Editing a nanobody against a bacterial four helix bundle protein

Our target was a bacterial four helix bundle protein: MKESLVYEKSFKFAMRIVNLYKYLCKQKNEYILSKQVLRSGTSIGANVKEALQSQSKKDFLSKINISLKEASEINYWLKLLVATNYIDNNISKDILNECNELNKILTSIVKTTKQNLNKVEN

The starting binder was this nanobody, numbered sequentially rather than by an antibody scheme: QWQLVESGGGLVQAGGSLRLSCTASGFTFRIILMGWYRQTAGNEREWVAWITSGGITIYADSVKGRFTISRDNAKNTVYLQMNSLKPEDTAVYYCAAGATSDESYVAKAYWGQGTPVTVSS

Folding the sequences together gives this model.
């Protein structure tokens, strides 16, 4: 199967999250919040991947909505890491911007998928 | 059969402008996302900009404020207006489309052949 543009972007975001995790562990000796960031940030792409294997509208939308939920959660963790001085605001802003880009695209996919099925029903 | 055909590349001086076009044809699938990537020799393709079917635009940080993506639904065409070009914008620019079919909810990537852009100093 040819690679999905959205999956590819989400995988690159996950790579950036893994690097942040390594930084927090190695340079800041932070092991608790970093795991939350790792889980939520890598789950975006993992659920996009599962959605690509879906055989029903309901399952596809469910997996994409999980990705959107994880994007909101990582927003919280990144802001907390800034507020507790584990990362600087510039690093957090760059990662949040990438997350927001994914969020916008995933939201649009949900909307378009619903419109496709509404056309079939009509 | 489907095609993505890019045009508008060429040689331009730094500070100049180019407008790239990508026309999609022959798709039996609904296109939900179109955009532009670029690639320099020896490197991975780099995302530049996306535009959704609903008109939402998203840009890479390196091009924000200089590049504008737009679409013409009547022509099934996506444009990339590139202003204030820099030598580091030199690359082969690829049109990309993400589409899903009525038979499957799988979003697949489709690629054009590329149009080279050279920005001289």
């Amino acid at each position: 199967m040819k690679e999905s543009l959205v999956y590819e972007k989400s995988f690159k975001f996950a790579m950036r999250i893994v690097n942040l995790y390594k930084y927090l562990c190695k340079q800041k000796n932070e092991y608790i919040l970093s795991k939350q960031v790792l889980r939520s940030g890598t789950s975006i792409g993992a659920n996009v991947k599962e959605a690509l294997q879906s055989q029903s509208k309901k399952d596809f939308l469910s997996k994409i909505n999980i990705s959107l939920k994880e994007a909101s959660e990582i927003n919280y963790w990144l802001k907390l890491l800034v507020a507790t001085n584990y990362i600087d605001n510039n690093i957090s802003k760059d990662i949040l911007n990438e997350c927001n880009e994914l969020n916008k695209i995933l939201t649009s996919i949900v909307k378009t998928t619903k419109q496709n099925l509404n056309k079939v029903e009509n | 059969q489907w095609q993505l055909v890019e045009s508008g590349g060429g040689l331009v001086q730094a500070g100049g402008s180019l407008r790239l076009s990508c026309t999609a044809s022959g798709f039996t699938f609904r296109i939900i996302l179109m955009g532009w990537y670029r690639q320099t020799a020896g490197n991975e393709r780099e995302w530049v900009a996306w535009i959704t079917s609903g008109g939402i635009t998203i840009y890479a940080d390196s091009v924000k404020g200089r590049f504008t993506i737009s679409r013409d639904n009547a022509k099934n065409t996506v444009y990339l207006q590139m202003n204030s070009l820099k030598p580091e914008d030199t690359a082969v620019y690829y049109c990309a489309a993400g589409a899903t079919s009525d038979e499957s909810y799988v979003a697949k990537a489709y690629w054009g052949q590329g149009t080279p852009v050279t920005v001289s100093s």

Every structure and every effect on binding was predicted by computer, not measured.

The first variant made two edits to the binder, I56V and V106I. I56 had grazed the target's K104, and V106 had rested against the target's L52. The modelled interface improved, and this became the running best. V56 settled against the target's K104 and S108, while I106 only brushed L52, and the binder's S53 lost its hydrogen bond to the target's T112. The shorter valine may have fitted the helix better, but the two edits were not tested apart.

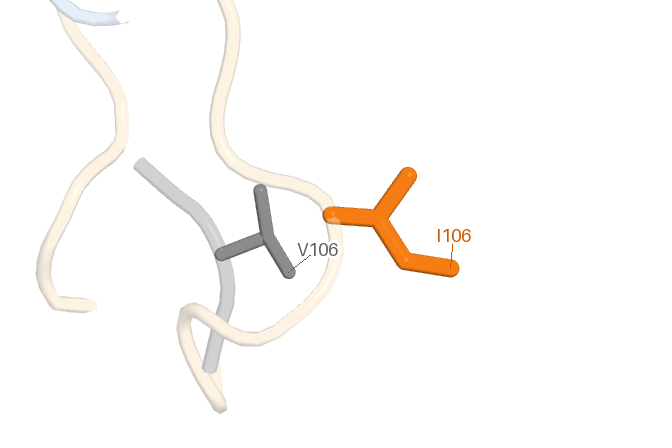
V106I, with the old binder laid onto the new pose, the old side chain gray and the new one orange; target residues, blue elsewhere, are too distant to appear. Only one of the repeated predictions is pictured each time, with dashes for its possible hydrogen bonds; a bond that most other predictions lack is treated as absent in the text.

Next came L33N with T100L. L33 had lain against the target's L5 and I105, while T100 had no stable contact. The modelled interface deteriorated sharply, and both edits were dropped. The binder could no longer be placed reliably, so we have no new contacts to read. A polar amide between two hydrophobic side chains would plausibly be costly, though T100L may have contributed.

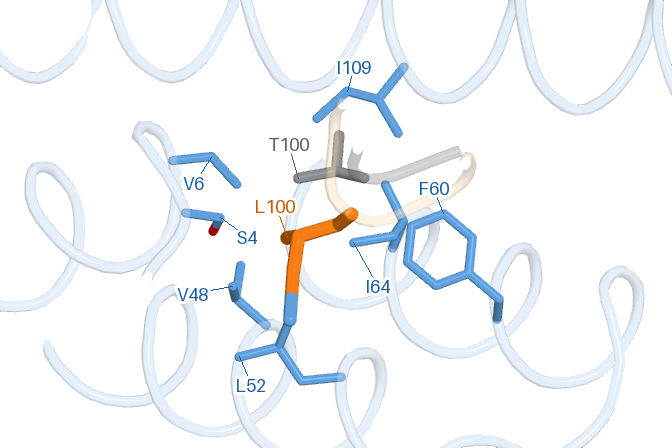
T100L, shown with target residues including V6, L52, F60 and I109.

R30N replaced an arginine that hydrogen-bonded to the target's N116 but sat near the positive charge of its K119. The modelled interface was essentially unchanged, so the arginine stayed. N30 only skimmed the target's T112. Perhaps losing a bond and relieving a repulsion cancelled out.

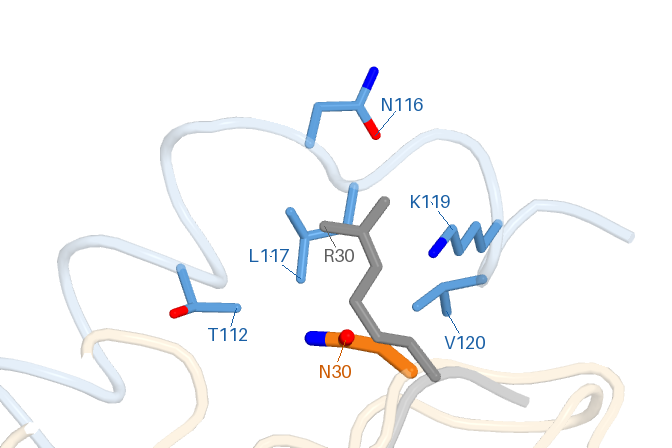
R30N, with the target's T112, N116 and K119.

Y105S, in CDR3, removed a ring that lightly touched the target's S54, Q55 and S56. Here the modelled interface improved, and the edit was kept. S105 lay against the target's F60, and the binder's T57 gained a backbone hydrogen bond to the target's K104. Removing a loosely placed ring may have let the binder reseat itself.

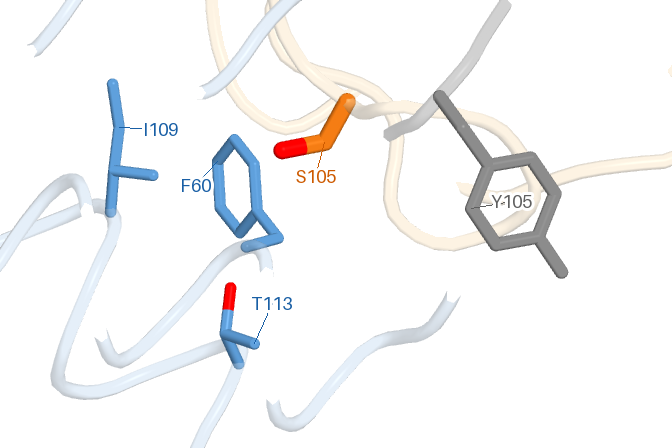
Y105S, with the old binder laid onto the new pose beside the target's F60, I109 and T113.

Then S53T was paired with A109E. S53 had just reached the target's T112, and A109 had sat against the target's L5. A large deterioration of the modelled interface followed, and the running best stood. No dependable pose emerged. One suspect is the long, charged glutamate beside a hydrophobic leucine, although this variant did not isolate it.

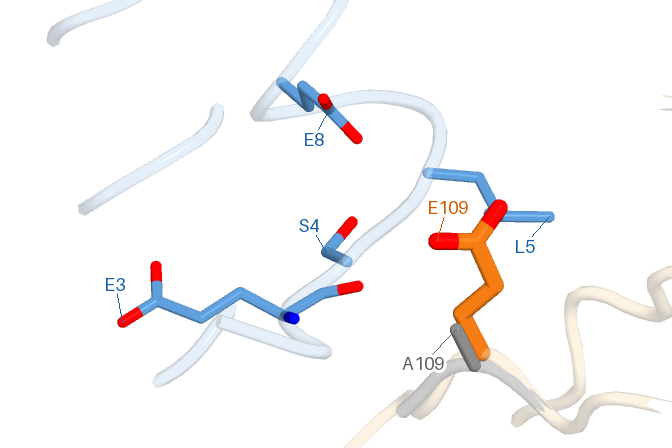
A109E, with the variant laid onto the earlier design's pose near the target's E3, S4, L5 and E8.

S101R and S104N changed two CDR3 serines, the first in faint contact with the target's K57 and N116, the second with its L52. The modelled interface deteriorated, and neither edit was retained. R101 grazed K57 and N104 had no lasting partner, though the binder's D61 gained a hydrogen bond to the target's N97. Placing an arginine near a lysine may have brought some repulsion.

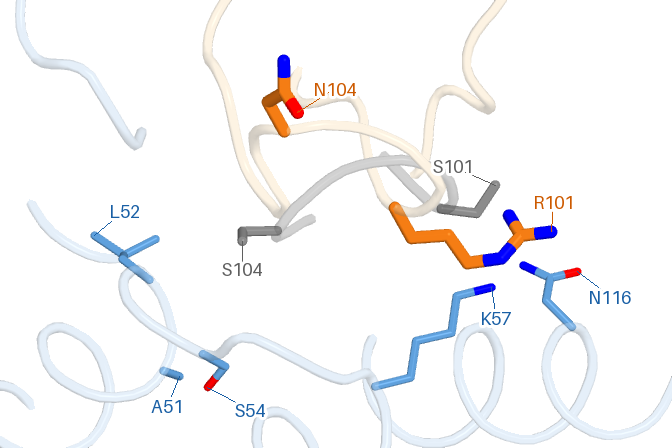
S101R and S104N, with the target's L52, S54, K57 and N116.

Now consider G98D, at a glycine that had hardly met the target's L5. The modelled interface improved, giving a new running best. D98 nestled against the target's S4 and L5, and hydrogen-bonded to S4 and to the backbone of L5 and V6. Several hydrophobic contacts shifted elsewhere. A target helix begins at L5, and the first turn of a helix has unpaired backbone NH groups, so the carboxylate probably served as a cap for them.

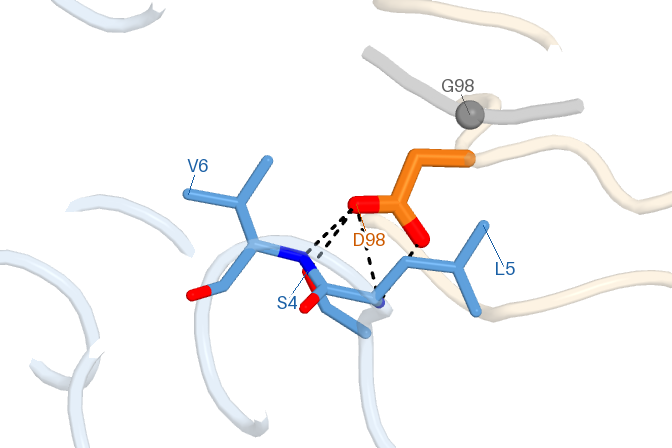
G98D, with the target's S4, L5 and V6.

W50F shrank a CDR2 ring that spanned the target's L5, V6, K9 and I105. The modelled interface held about level, and tryptophan remained. F50 kept only L5 and K9, but the binder's L33 now met L5 and its I58 met K9, which may have made up the difference.

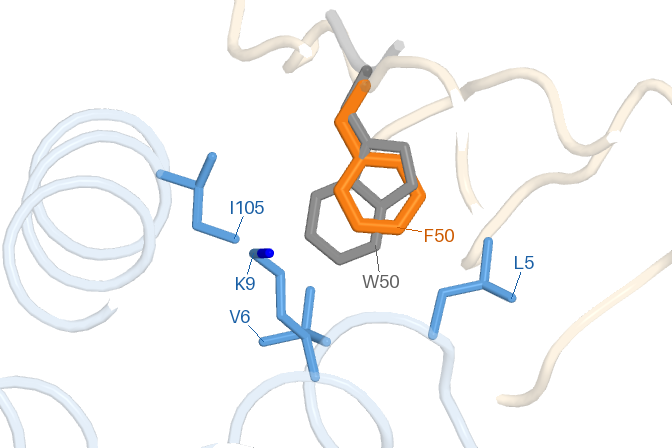
W50F, with the target's L5, V6, K9 and I105.

With R30H we return to the CDR1 arginine, which by now hydrogen-bonded to the target's T113. The edit made little difference to the modelled interface and was set aside. H30 merely brushed the target's N116, suggesting that the bond to T113 had been worth little.

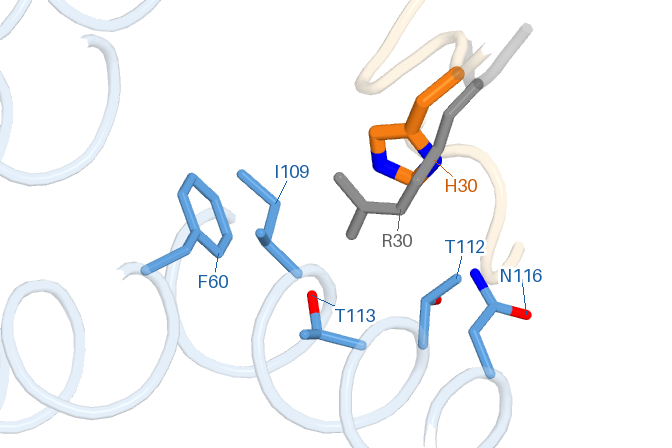
R30H, with the target's T112, T113 and N116.

A109S added a hydroxyl to the alanine lying against the target's L5. The modelled interface stayed much the same, so alanine was retained. S109 still touched L5 and formed hydrogen bonds with the backbone of the target's K2 and E3, while the binder's R45 came near the like charge of K2. A small side chain seemed to be tolerated, and bonds to an exposed chain end may offer little over bonds to water.

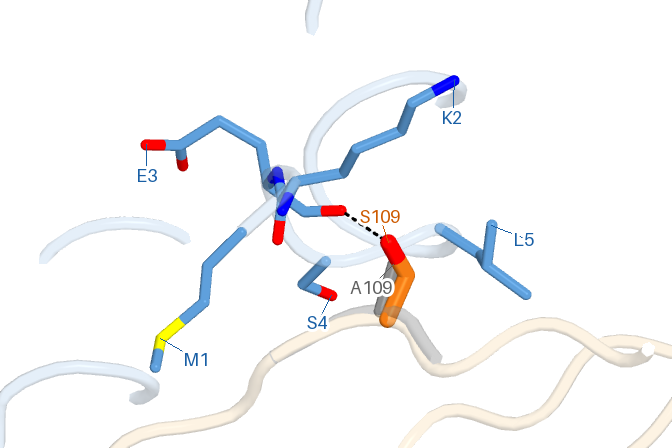
A109S, with the target's K2, E3, S4 and L5.

R30Y put an aromatic ring in place of the arginine bonded to the target's T113. There was no real change in the modelled interface, and the running best stood. Y30 also hydrogen-bonded to T113, apparently an even trade.

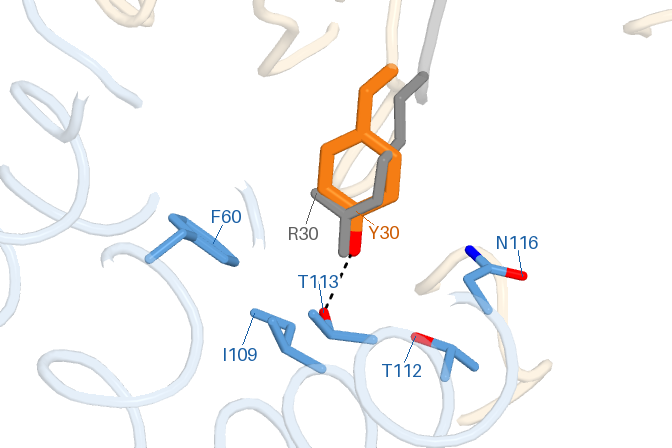
R30Y, with the target's F60, T113 and N116.

The next variant combined R30E, S105Y and A107I. R30 had its bond to the target's T113, S105 lightly touched the target's L52 and S54, and A107 grazed the target's S4 and L52. The modelled interface improved, and all three edits went forward. E30 formed a salt bridge with the target's K57 and a hydrogen bond to its N116. Y105 lay across the target's S56, K57 and F60, while I107 pressed against L52 and F60 and bonded to L52 backbone to backbone. Recall that removing this tyrosine had helped earlier. The larger hydrophobic neighbour may now have given it a better seat, but the credit belongs to the group.

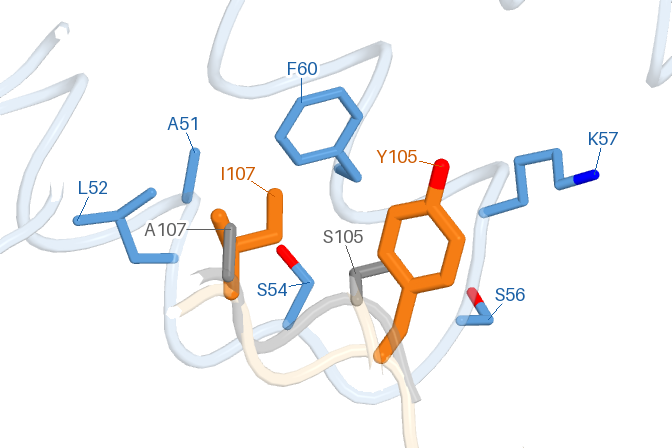
S105Y and A107I, with the target's L52, S56, K57 and F60.

Y59L altered a CDR2 residue in glancing contact with the target's E101. The modelled interface scarcely moved, and the edit was left behind. L59 touched E101 just as lightly, as we might expect at the rim of an interface.

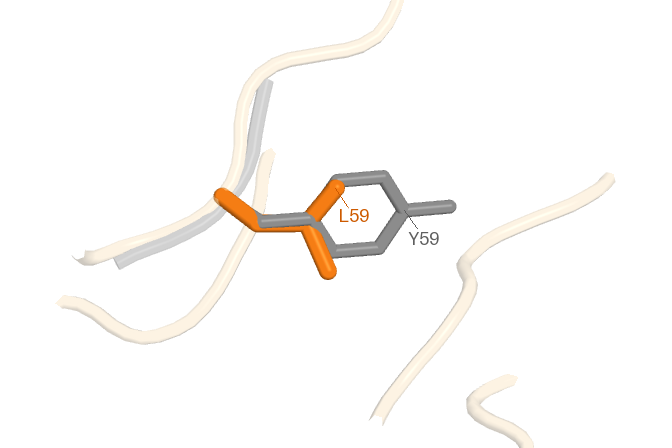
Y59L, with no target residue close enough to be drawn.

V56L lengthened the valine seated on the target's K104 and S108. This time the modelled interface deteriorated, so valine stayed. L56 met the target's K104 and I105 instead. The binder's T52 lost its contact with I105, and its T57 lost the backbone hydrogen bond to K104. Leucine probably nudged CDR2 out of its close fit along the helix.

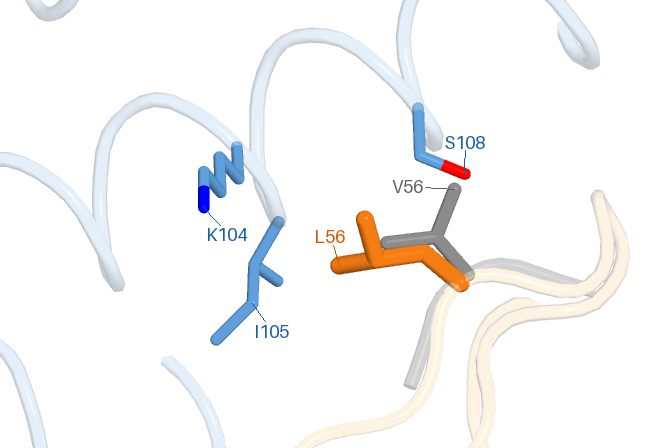
V56L, with the target's K104, I105 and S108.

E30R and G54D came together. E30 had engaged the target's K57 and N116, and G54 had skimmed the target's S108 and T112. The modelled interface improved, and this variant became the running best. D54 made a salt bridge with the target's K111, hydrogen-bonded to S108 and leaned on T112. R30 bonded to the target's N118, and the binder's F29 and I31 paired their backbones with the target's V120 and N118. Either the new charge pair or the strand-like hold on the target's tail could explain the gain.

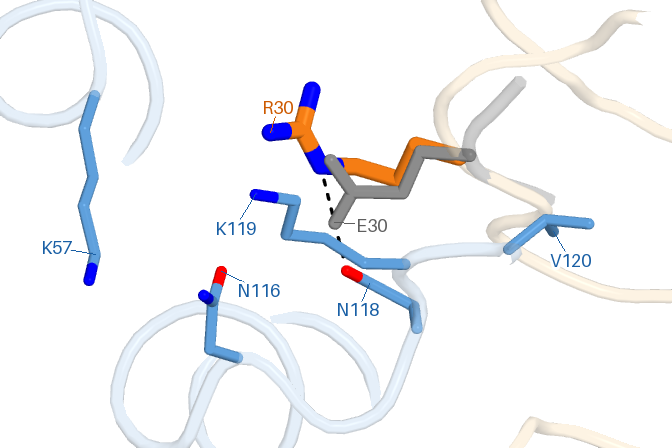
E30R, with the target's K57, N116, N118 and V120.

Another variant carried G26A, F29S and S53T. G26 had grazed the target's N122, F29 had touched its K119 and bonded to its V120, and S53 had rested on its T112 and N118. The modelled interface was about as before, and none was adopted. A26 had no stable contact, but S29 kept the backbone bond and T53 kept both partners. The backbone at binder position 29 thus seemed to matter more than the ring. The tolerance of S53T here also pointed toward A109E as the cause of the earlier loss.

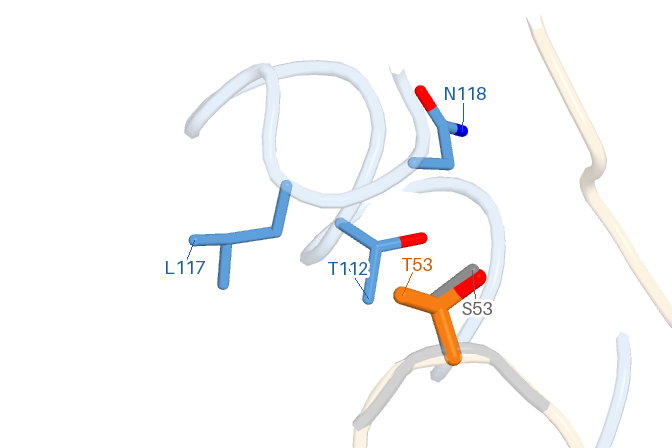
S53T, with the target's T112, L117 and N118.

Then came F29I, I32R and I106T. F29 had engaged the target's K119 and V120, I32 had lain on its I109, and I106 on its Q53. The modelled interface deteriorated greatly, and the edits were discarded. Neither I29 nor R32 held a contact, and the binder's R30 and I31 lost their bonds to the tail, although T106 bonded to the backbone of the target's L52. A charge facing the hydrophobic I109 may have dislodged CDR1, but the other edits cannot be cleared.

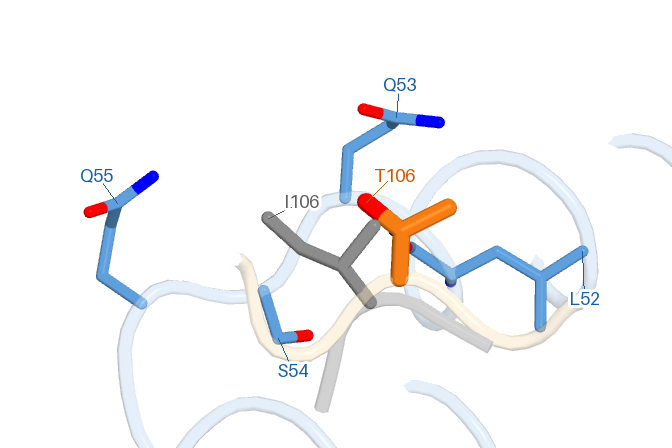
I106T, with the target's L52, Q53, S54 and Q55.

The best design overall was the one reached with E30R and G54D. Positions 30 and 105 had returned to their starting residues, leaving G54D, I56V, G98D, V106I and A107I as the net edits. Its modelled interface was greatly improved over the start and was predicted with confidence.

Here is its sequence: QWQLVESGGGLVQAGGSLRLSCTASGFTFRIILMGWYRQTAGNEREWVAWITSDGVTIYADSVKGRFTISRDNAKNTVYLQMNSLKPEDTAVYYCAADATSDESYIIKAYWGQGTPVTVSS

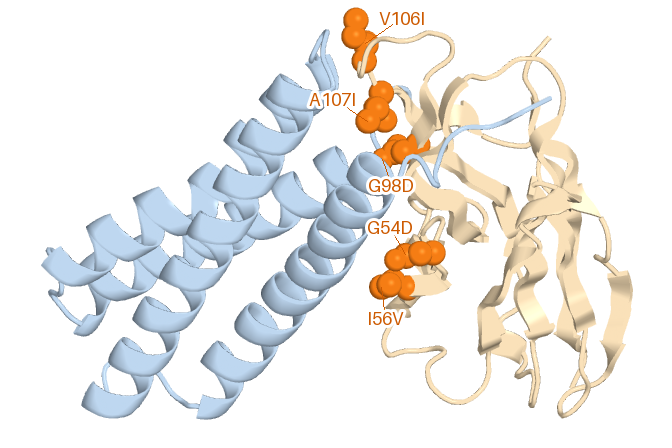
The whole final complex, with the target pale blue, the binder pale orange and the side chains that differ from the start as orange spheres.

So what did this target want from a binder? The predictions favored hydrophobic cover for the target's L5, V6, I105 and I109, supplied by the binder's I32, L33, Y37, W111 and an aromatic ring at 50. They favored aspartate at binder position 98, facing the start of a helix, and a compact valine at 56. In combination with other edits, they favored aspartate at 54 beside the target's K111, and tyrosine at 105 with isoleucine at 107 around the target's F60 and L52. The best model also paired the CDR1 backbone with the target's tail, while binder position 30 had accepted several side chains along the way.

The predictions argued against leucine at binder position 56. Less certainly, since these edits never came alone, they also argued for avoiding a polar residue at 33, a positive charge at 101, and long charged side chains at 32 or 109, where the target presented a hydrophobic surface.